# Fitting a minibinder to a helical face of a Clp protease subunit

The surface covered by this binder was a mostly helical patch on the ATP-dependent Clp protease proteolytic subunit from Planctomycetota. Leucine, methionine, valine and alanine side chains lay there among tyrosines and polar or charged groups. The binder, a miniprotein of 65 residues, met the patch with its second and third helices and the loop between them. All structures and binding outcomes described here were computed, and none was measured in an experiment.

Target sequence, which may be one domain of the protein: MTIGDLLLENRIIFLDGVIHDGSANLIVMKLLYLQSENRHQDIHLYVNSPGGSVTATMAIYDTMQYLDCDVATYCVGLAASGGAILVAGGKKGKRHALPHAKMMIHQPFGEVGGQVSDIEIQAREILETREQLNHVLAQHTGQPLERIAADTDRDFYMSAEEAREYGLVDEVLAKEKSEEDPETNDSDS

Starting binder sequence: MDISGLDIESMSYEELYDVTQEFFDENADSDDEKIQKLREVFEGLKELGKANVQSLQMILEMLQQ

Here is the predicted structure of the unmutated complex.
């Protein structure tokens, strides 16, 4: 039994690193499996990722929307690009960032090549994908689509609190330092 | 369908898909919880368009255990 199996017994999925087809397939299967175990308990998705493949990211995102289970999300370390999509795509009210986590949104430029007509087809697909991802962000943040489009035109980094204010997450999981916490009393949500 | 002897790593997508579908069709009324949970995973993968070589291999490997 791996540590991943133990985490899965507690309905915890950890996405660490670049998002690609292999890691996305595994996460999709874990999401579907956890729903098969209990359709009425939350799934907890922890994200520490710089992003990766858009199609792999969307496979995970679409699965999260497909499920009957709420998917609670937790940004740990960094959730950038596709990682930010997944955190923001969690159940509203159950999206979290740890205090020193960062989030970044932007749409990386794709690579195209071949004959001119092939380049035109590929460029159209990249632009349509960018538009789709901006729409997803607007939906989950409540920000106007024009603001999302402007902010994602370049790398837009946010602290945990800035991400909450932007609407990418609902809560920053931290206790205030002004009240001493002498023990390891942590609250999880 | 007897999946215990399959060489899963050598199978094509079409072979993986057909074997998996046939196994679950033949076991549709099974009371084995593992089989029914994996059937739900397989149906979810199909609906999401993610019943691919890797995911089908994983399902069959779990069924072989």
């Amino acid at each position: 039994m791996t540590i991943g199996d133990l985490l899965l017994e507690n309905r915890i999925i950890f996405l660490d690193g670049v998002i690609h087809d292999g890691s996305a397939n595994l996460i999709v299967m874990k999401l579907l499996y956890l729903q098969s175990e209990n359709r009425h308990q939350d799934i907890h998705l922890y994200v520490n990722s710089p992003g990766g493949s858009v199609t792999a990211t969307m496979a995970i995102y679409d699965t999260m929307q497909y499920l009957d289970c709420d998917v609670a999300t937790y940004c740990v370390g960094l959730a950038a690009s596709g990682g930010a999509i997944l955190v923001a795509g969690g159940k509203k009210g159950k999206r979290h960032a740890l205090p020193h986590a960062k989030m970044m949104i932007h749409q990386p430029f794709g690579e195209v090549g071949g004959q001119v007509s092939d380049i035109e087809i590929q460029a159209r697909e990249i632009l349509e994908t960018r538009e789709q991802l901006n729409h997803v962000l607007a939906q989950h943040t409540g920000q106007p689509l024009e603001r999302i489009a402007a902010d994602t035109d370049r790398d837009f980094y946010m602290s945990a609190e800035e991400a909450r204010e932007y609407g990418l997450v609902d809560e920053v999981l931290a206790k205030e330092k002004s009240e001493e916490d002498p023990e390891t009393n942590d609250s999880d949500s | 369908m007897d999946i215990s002897g399959l060489d899963i790593e050598s199978m094509s997508y079409e072979e993986l898909y057909d074997v998996t579908q046939e196994f679950f069709d033949e076991n549709a009324d099974s009371d084995d919880e593992k089989i029914q949970k994996l059937r739900e995973v397989f149906e979810g993968l199909k609906e999401l368009g993610k019943a691919n070589v890797q995911s089908l291999q994983m399902i069959l490997e779990m069924l072989q255990q």

In the starting model, the binder's second helix laid Val41, Leu45 and Leu48 across a stretch of the target that included Met29, Leu32, Tyr33 and Tyr66. Binder Lys37 and Glu40 formed salt bridges at one end of the site. At the other, binder Asn52 and Gln54 hydrogen-bonded to target Asn25, while binder Ser55 and Met58 rested against target Met29.

Each variant was made from the best design so far, called the parent, and compared with it. All changes were in the binder.

## 1. Gly5 to Asn

On this prediction, changing Gly5 to Asn would make binding about the same. Position 5 lay in a loop near the binder's N terminus, and neither residue kept a steady contact with the target. Asparagine adds a polar side chain and restricts the backbone more than glycine does, but away from the interface this seemed to matter little. The starting design remained the parent.

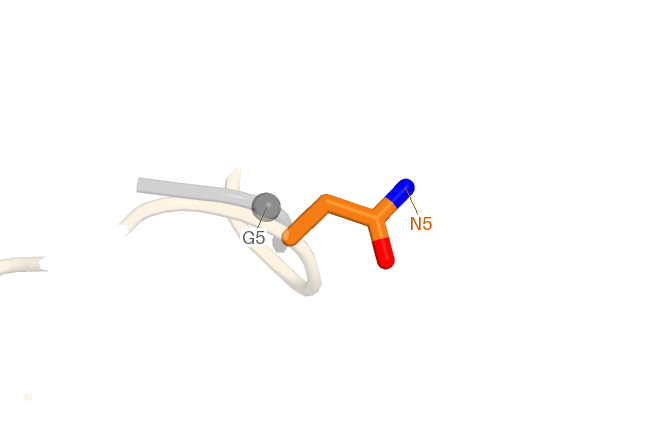
Gly5 to Asn, with no target residue near enough to draw; in the close-ups, the old side chain is gray, the new one orange and target residues blue. The close-ups each come from a single predicted structure, whose polar contacts are dashed; the text follows the consensus of the predictions, so the two can differ.

## 2. Ser55 to Gly

With Ser55 changed to Gly, engagement with the target likely faded. In the parent, this serine in the third helix lay against target Met29. The variant could not be placed confidently on the target, so its contacts were unknown. Glycine has no side chain to offer the methionine and also tends to destabilize helices, and either effect could have contributed. Ser55 stayed.

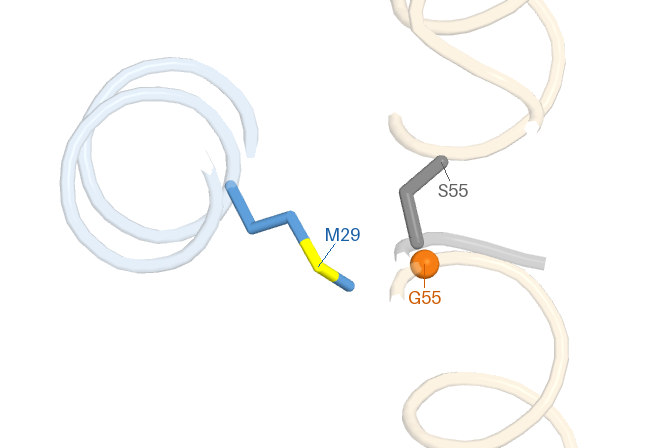
Ser55 to Gly, shown with target Met29.

## 3. Glu40 to Tyr and Ser55 to Asn

In the variant combining Glu40 to Tyr with Ser55 to Asn, the predicted bond with the target was weaker than in the parent. Glu40, in the second helix, had touched target Ser36 and formed a salt bridge with target Arg39, which a neutral tyrosine cannot do. Asparagine brought a larger polar group to the position facing target Met29. No reliable binding arrangement emerged, and the loss could not be assigned to either change alone. Neither was kept.

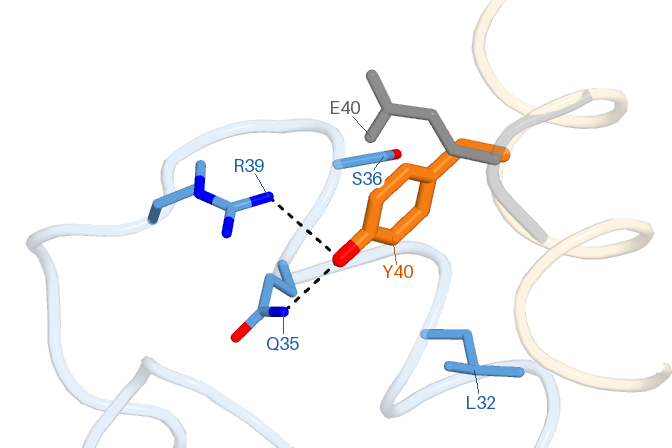
Glu40 to Tyr, one of this variant's changes, shown with target Leu32, Gln35, Ser36 and Arg39.

## 4. Leu48 to Lys

Predicted affinity was compromised when Leu48 became Lys. The leucine, in the second helix, had nestled among target Leu32, Thr63 and Tyr66. Lysine has a hydrocarbon stem but ends in a charge, which is costly to remove from water. That cost was a plausible explanation in such a largely nonpolar setting, although the variant's position on the target was too uncertain to confirm it. The parent was unchanged.

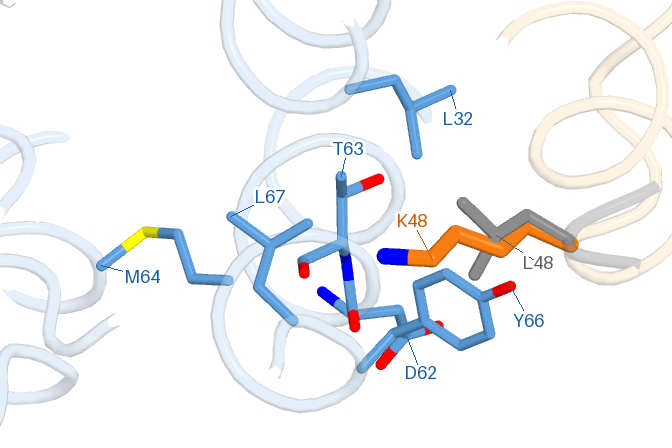
Leu48 to Lys, with the variant laid onto the earlier design's pose, shown with target Leu32, Asp62, Thr63, Met64, Tyr66 and Leu67.

## 5. Glu47 to Leu

Versus the parent, the Glu47 to Leu variant was predicted to be the weaker binder. Glu47, also in the second helix, had both leaned on target Tyr66 and hydrogen-bonded to it. A leucine side chain can lie against an aromatic ring but cannot accept a hydrogen bond. The model gave no dependable placement, so the importance of that bond remained an inference. The change was dropped.

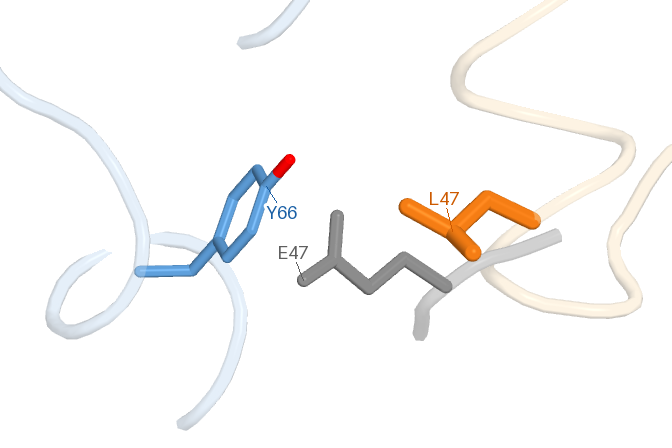
Glu47 to Leu, shown with target Tyr66.

## 6. Glu40 to Trp

For Glu40 to Trp, the computed result was a loss in binding relative to the parent. The variant's placement was again uncertain. Like the tyrosine tried earlier, tryptophan replaced the acid that paired with target Arg39 with a bulky neutral ring, but this time no other change accompanied it. The position appeared to suit a charge partner better than a large aromatic, though lost charge and added bulk could not be separated. Glu40 was retained.

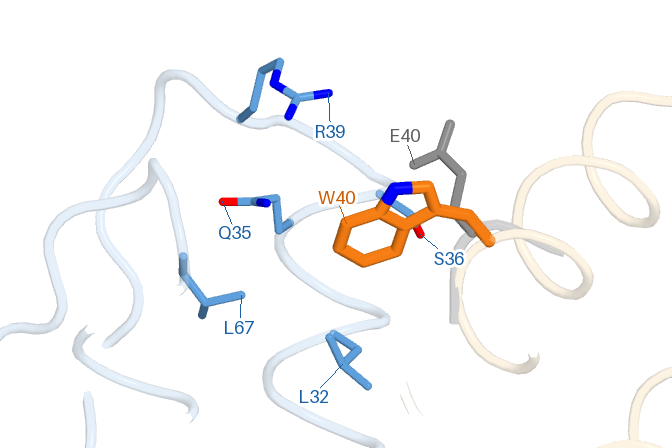
Glu40 to Trp, shown with target Leu32, Gln35, Ser36, Arg39 and Leu67.

## 7. Leu48 to Phe

Changing Leu48 to Phe would, on this prediction, make binding weaker. Phenylalanine preserved the nonpolar character of the position, yet the model found no convincing way to seat the variant. Its broad, rigid ring may have fitted poorly among target Leu32, Thr63 and Tyr66. Together with the lysine variant, this suggested that both shape and chemistry mattered here. Leu48 stayed.

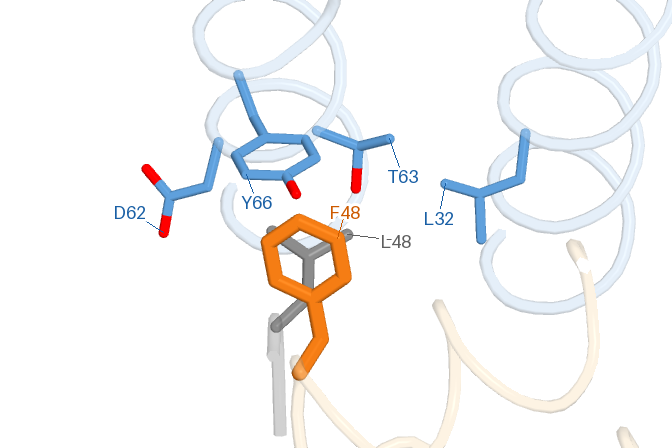
Leu48 to Phe, shown with target Leu32, Asp62, Thr63 and Tyr66.

## 8. Lys37 to Gln

The Lys37 to Gln variant's hold on the target likely loosened. From the second helix, the lysine had reached along target Tyr33 and Ser36 and formed a salt bridge with target Glu37. Glutamine is also fairly long and polar, but it is uncharged. Loss of the charge pair was a reasonable explanation, though no trustworthy complex was available to inspect. The starting design continued as the parent.

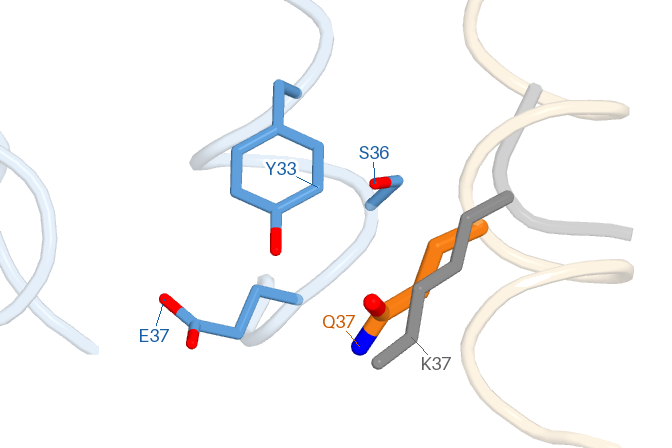
Lys37 to Gln, shown with target Tyr33, Ser36 and Glu37.

## 9. Leu38 to Met and Glu47 to Asp

With Leu38 changed to Met and Glu47 to Asp, the modelled bond with the target was stronger than in the parent. Both positions lay in the second helix. Leu38 had made no steady contact, whereas the longer, more flexible methionine reached target Tyr33. Asp47 was shorter than the glutamate but preserved both the packing and the hydrogen bond with target Tyr66.

The gain could have come from the new methionine contact, from a less mobile acid beside Tyr66, or from both, since neither change was tested alone. Both were carried forward in the new parent.

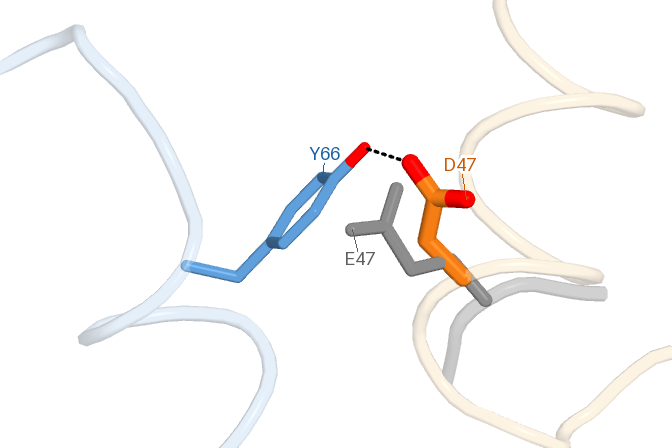
Glu47 to Asp, one of this variant's changes, shown with target Tyr66.

## 10. Lys37 to Ala

For Lys37 to Ala, predicted affinity declined. In the current parent, the lysine lay against target Ser36 and Glu37 and retained its salt bridge to the latter. Alanine touched target Tyr33 instead, giving up those interactions. A small nonpolar contact apparently did not make up for the charge pair, in agreement with the glutamine variant. Lys37 was kept.

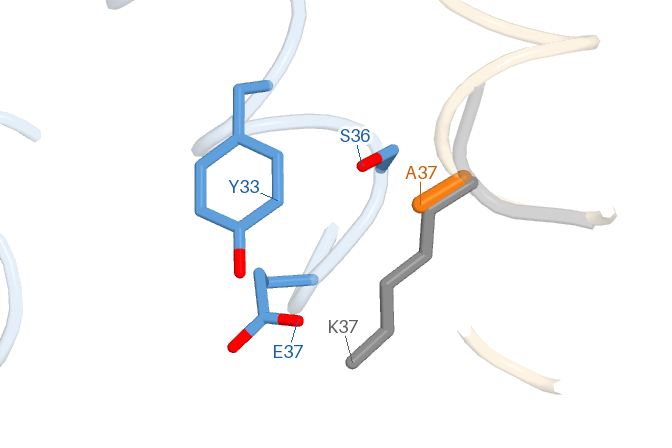
Lys37 to Ala, shown with target Tyr33, Ser36 and Glu37.

## 11. Lys50 to Leu

Versus the parent, the Lys50 to Leu variant was predicted to be by far the stronger binder. Position 50 lay in the loop between the second and third helices, where lysine had touched target Ala59 without forming a salt bridge. Leucine kept that contact and also reached target Val28.

Valine and alanine offer only hydrocarbon side chains, so a compact nonpolar residue probably covered them better than a long charged one. The gain came even though binder Leu48 lost contact with target Leu32. This variant became the parent.

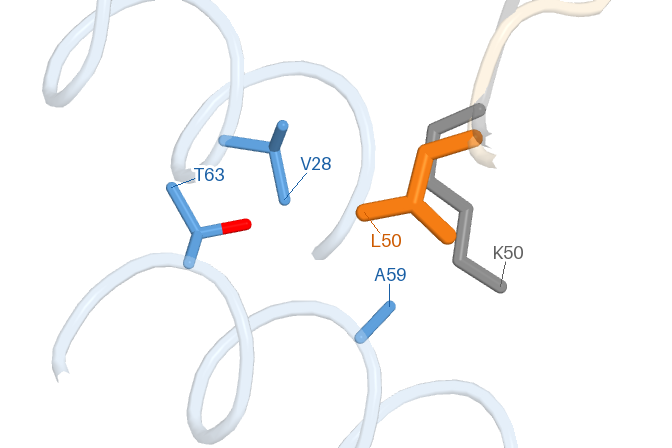
Lys50 to Leu, shown with target Val28, Ala59 and Thr63.

## 12. Lys37 to Tyr

The computed result for Lys37 to Tyr was a large loss in binding relative to the parent. Tyrosine lay against target Tyr33, Ser36 and Glu37, but could not form the salt bridge. Farther along the interface, binder Ser55 also came away from target Met29, hinting that the ring had disturbed the binder's seating. Glutamine, alanine and tyrosine differ greatly in size, so their shared lack of positive charge was the simplest explanation for their predicted losses. The change was discarded.

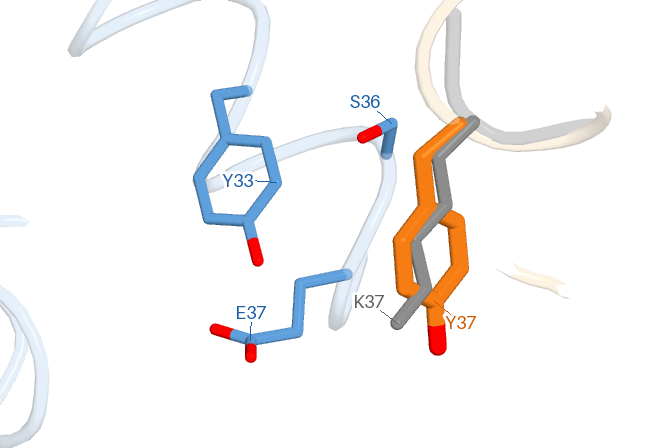
Lys37 to Tyr, shown with target Tyr33, Ser36 and Glu37.

## 13. Leu50 to Phe

On this prediction, Leu50 to Phe would make binding much weaker. The ring touched target Val28 and Ala59, just as leucine had, while neighboring binder Leu48 lost a contact with target Asp62 that it made in the parent. These contacts alone did not explain so large a drop. One possibility was that the ring was too bulky for the space and displaced its neighbor. Leu50 remained.

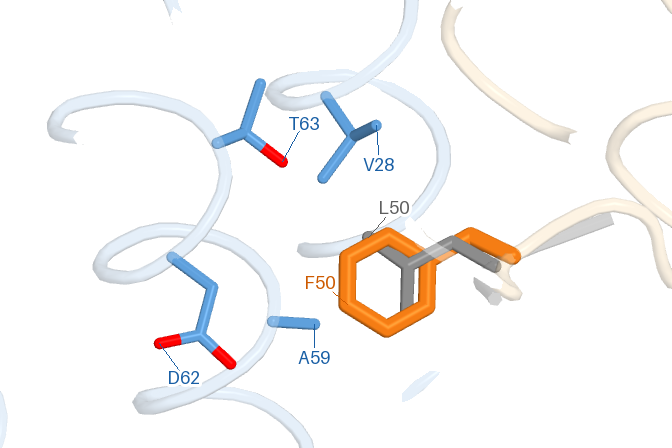
Leu50 to Phe, shown with target Val28, Ala59, Asp62 and Thr63.

## 14. Leu50 to Met

When Leu50 became Met, engagement with the target likely weakened. Methionine kept the contacts with target Val28 and Ala59 and extended to target Asn25, and binder Leu48 regained target Leu32. Touching more of the target therefore did not guarantee a better prediction. Methionine is unbranched and flexible, and it may have filled the space less snugly or paid more to hold one conformation. The parent kept its leucine.

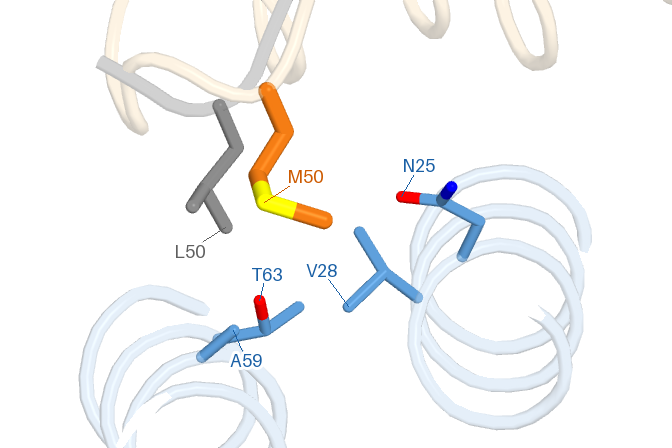
Leu50 to Met, shown with target Asn25, Val28, Ala59 and Thr63.

## 15. Glu43 to Lys and Leu48 to Ile

In the variant pairing Glu43 to Lys with Leu48 to Ile, the predicted bond with the target was far weaker than in the parent. Glu43, in the second helix, had only grazed target Tyr66, and lysine made no lasting contact. Ile48 still met target Thr63 and Tyr66 but no longer reached target Asp62.

Isoleucine branches closer to the backbone than leucine, which may have spoiled the fit. The charge reversal at position 43 could also have contributed, so neither change could take the blame alone. Both were dropped.

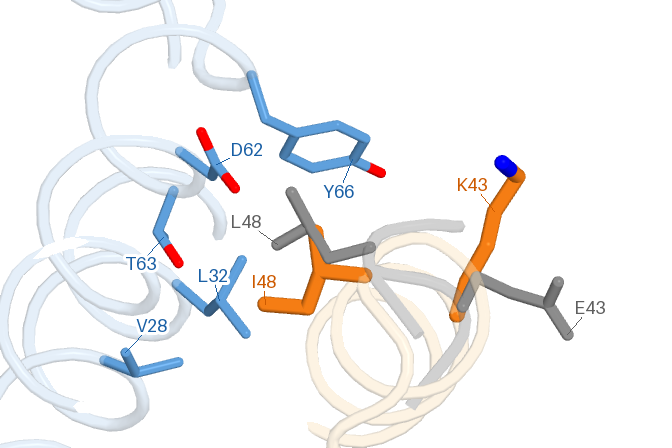
Leu48 to Ile and Glu43 to Lys, shown with target Val28, Leu32, Asp62, Thr63 and Tyr66.

## 16. Ser55 to Thr

Predicted affinity improved with Ser55 changed to Thr. Threonine kept the contact with target Met29 and added one with target Asn25, while binder Leu48 returned to target Leu32. It retains serine's hydroxyl and adds a methyl group, which may have filled a small gap. That reading was consistent with glycine offering too little, and with asparagine, tested only alongside another change, adding polar rather than nonpolar bulk. Thr55 was carried forward.

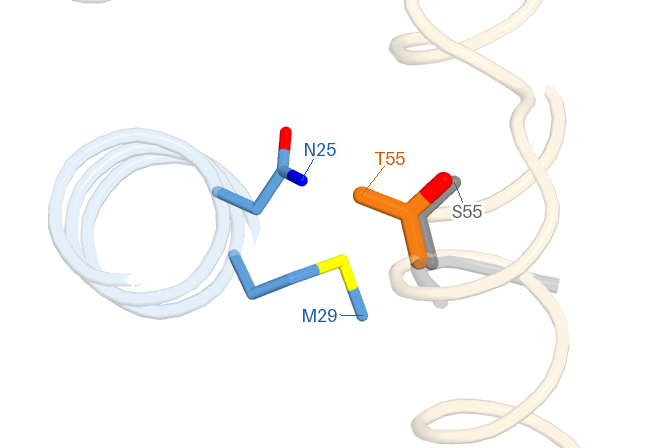
Ser55 to Thr, shown with target Asn25 and Met29.

## The resulting design

The best design overall was variant 16, which carried Leu38 to Met, Glu47 to Asp, Lys50 to Leu and Ser55 to Thr. It was predicted to bind far better than the starting design, and its interface was modelled with confidence.

Final binder sequence: MDISGLDIESMSYEELYDVTQEFFDENADSDDEKIQKMREVFEGLKDLGLANVQTLQMILEMLQQ

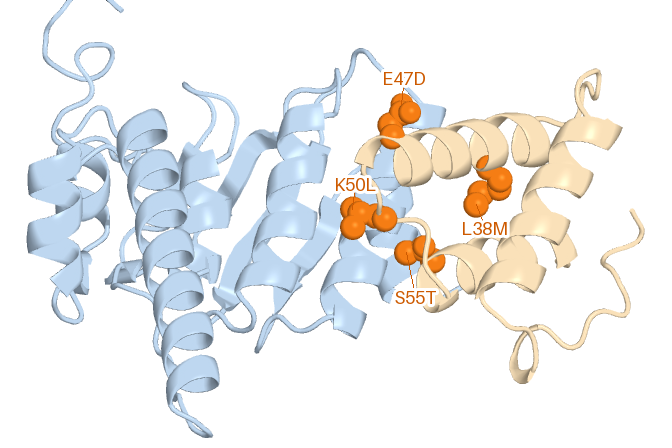
The whole final complex, with the target pale blue, the binder pale orange and the side chains that differ from the start as orange spheres.

## What this target wants from a binder

The predictions favored a nonpolar center with closely fitted side chains. Binder Leu50 covered target Val28 and Ala59, and binder Leu48 sat among target Leu32, Asp62, Thr63 and Tyr66. A small residue with a methyl group, threonine, suited binder position 55 beside target Asn25 and Met29. Binder Val41, Leu45 and Met58 extended the packing around target Met29, although they were never varied.

Around that center, the predictions favored matched polar partners: binder Lys37 for target Glu37, binder Glu40 for target Arg39, and an acid at binder position 47 for target Tyr66. Asp47 was favored only as a pair with binder Met38, which lay against target Tyr33. The hydrogen bonds from binder Asn52 and Gln54 to target Asn25 were present in both the starting and final models, but their importance went untested.

The predictions argued against neutral replacements at binder positions 37, 40 and 47, aromatic rings or lysine at 48 and 50, methionine at 50, and glycine at 55. Added bulk or extra contacts were not enough, and the favored side chains appeared to be those that matched both the shape and the chemistry of the target surface beneath them.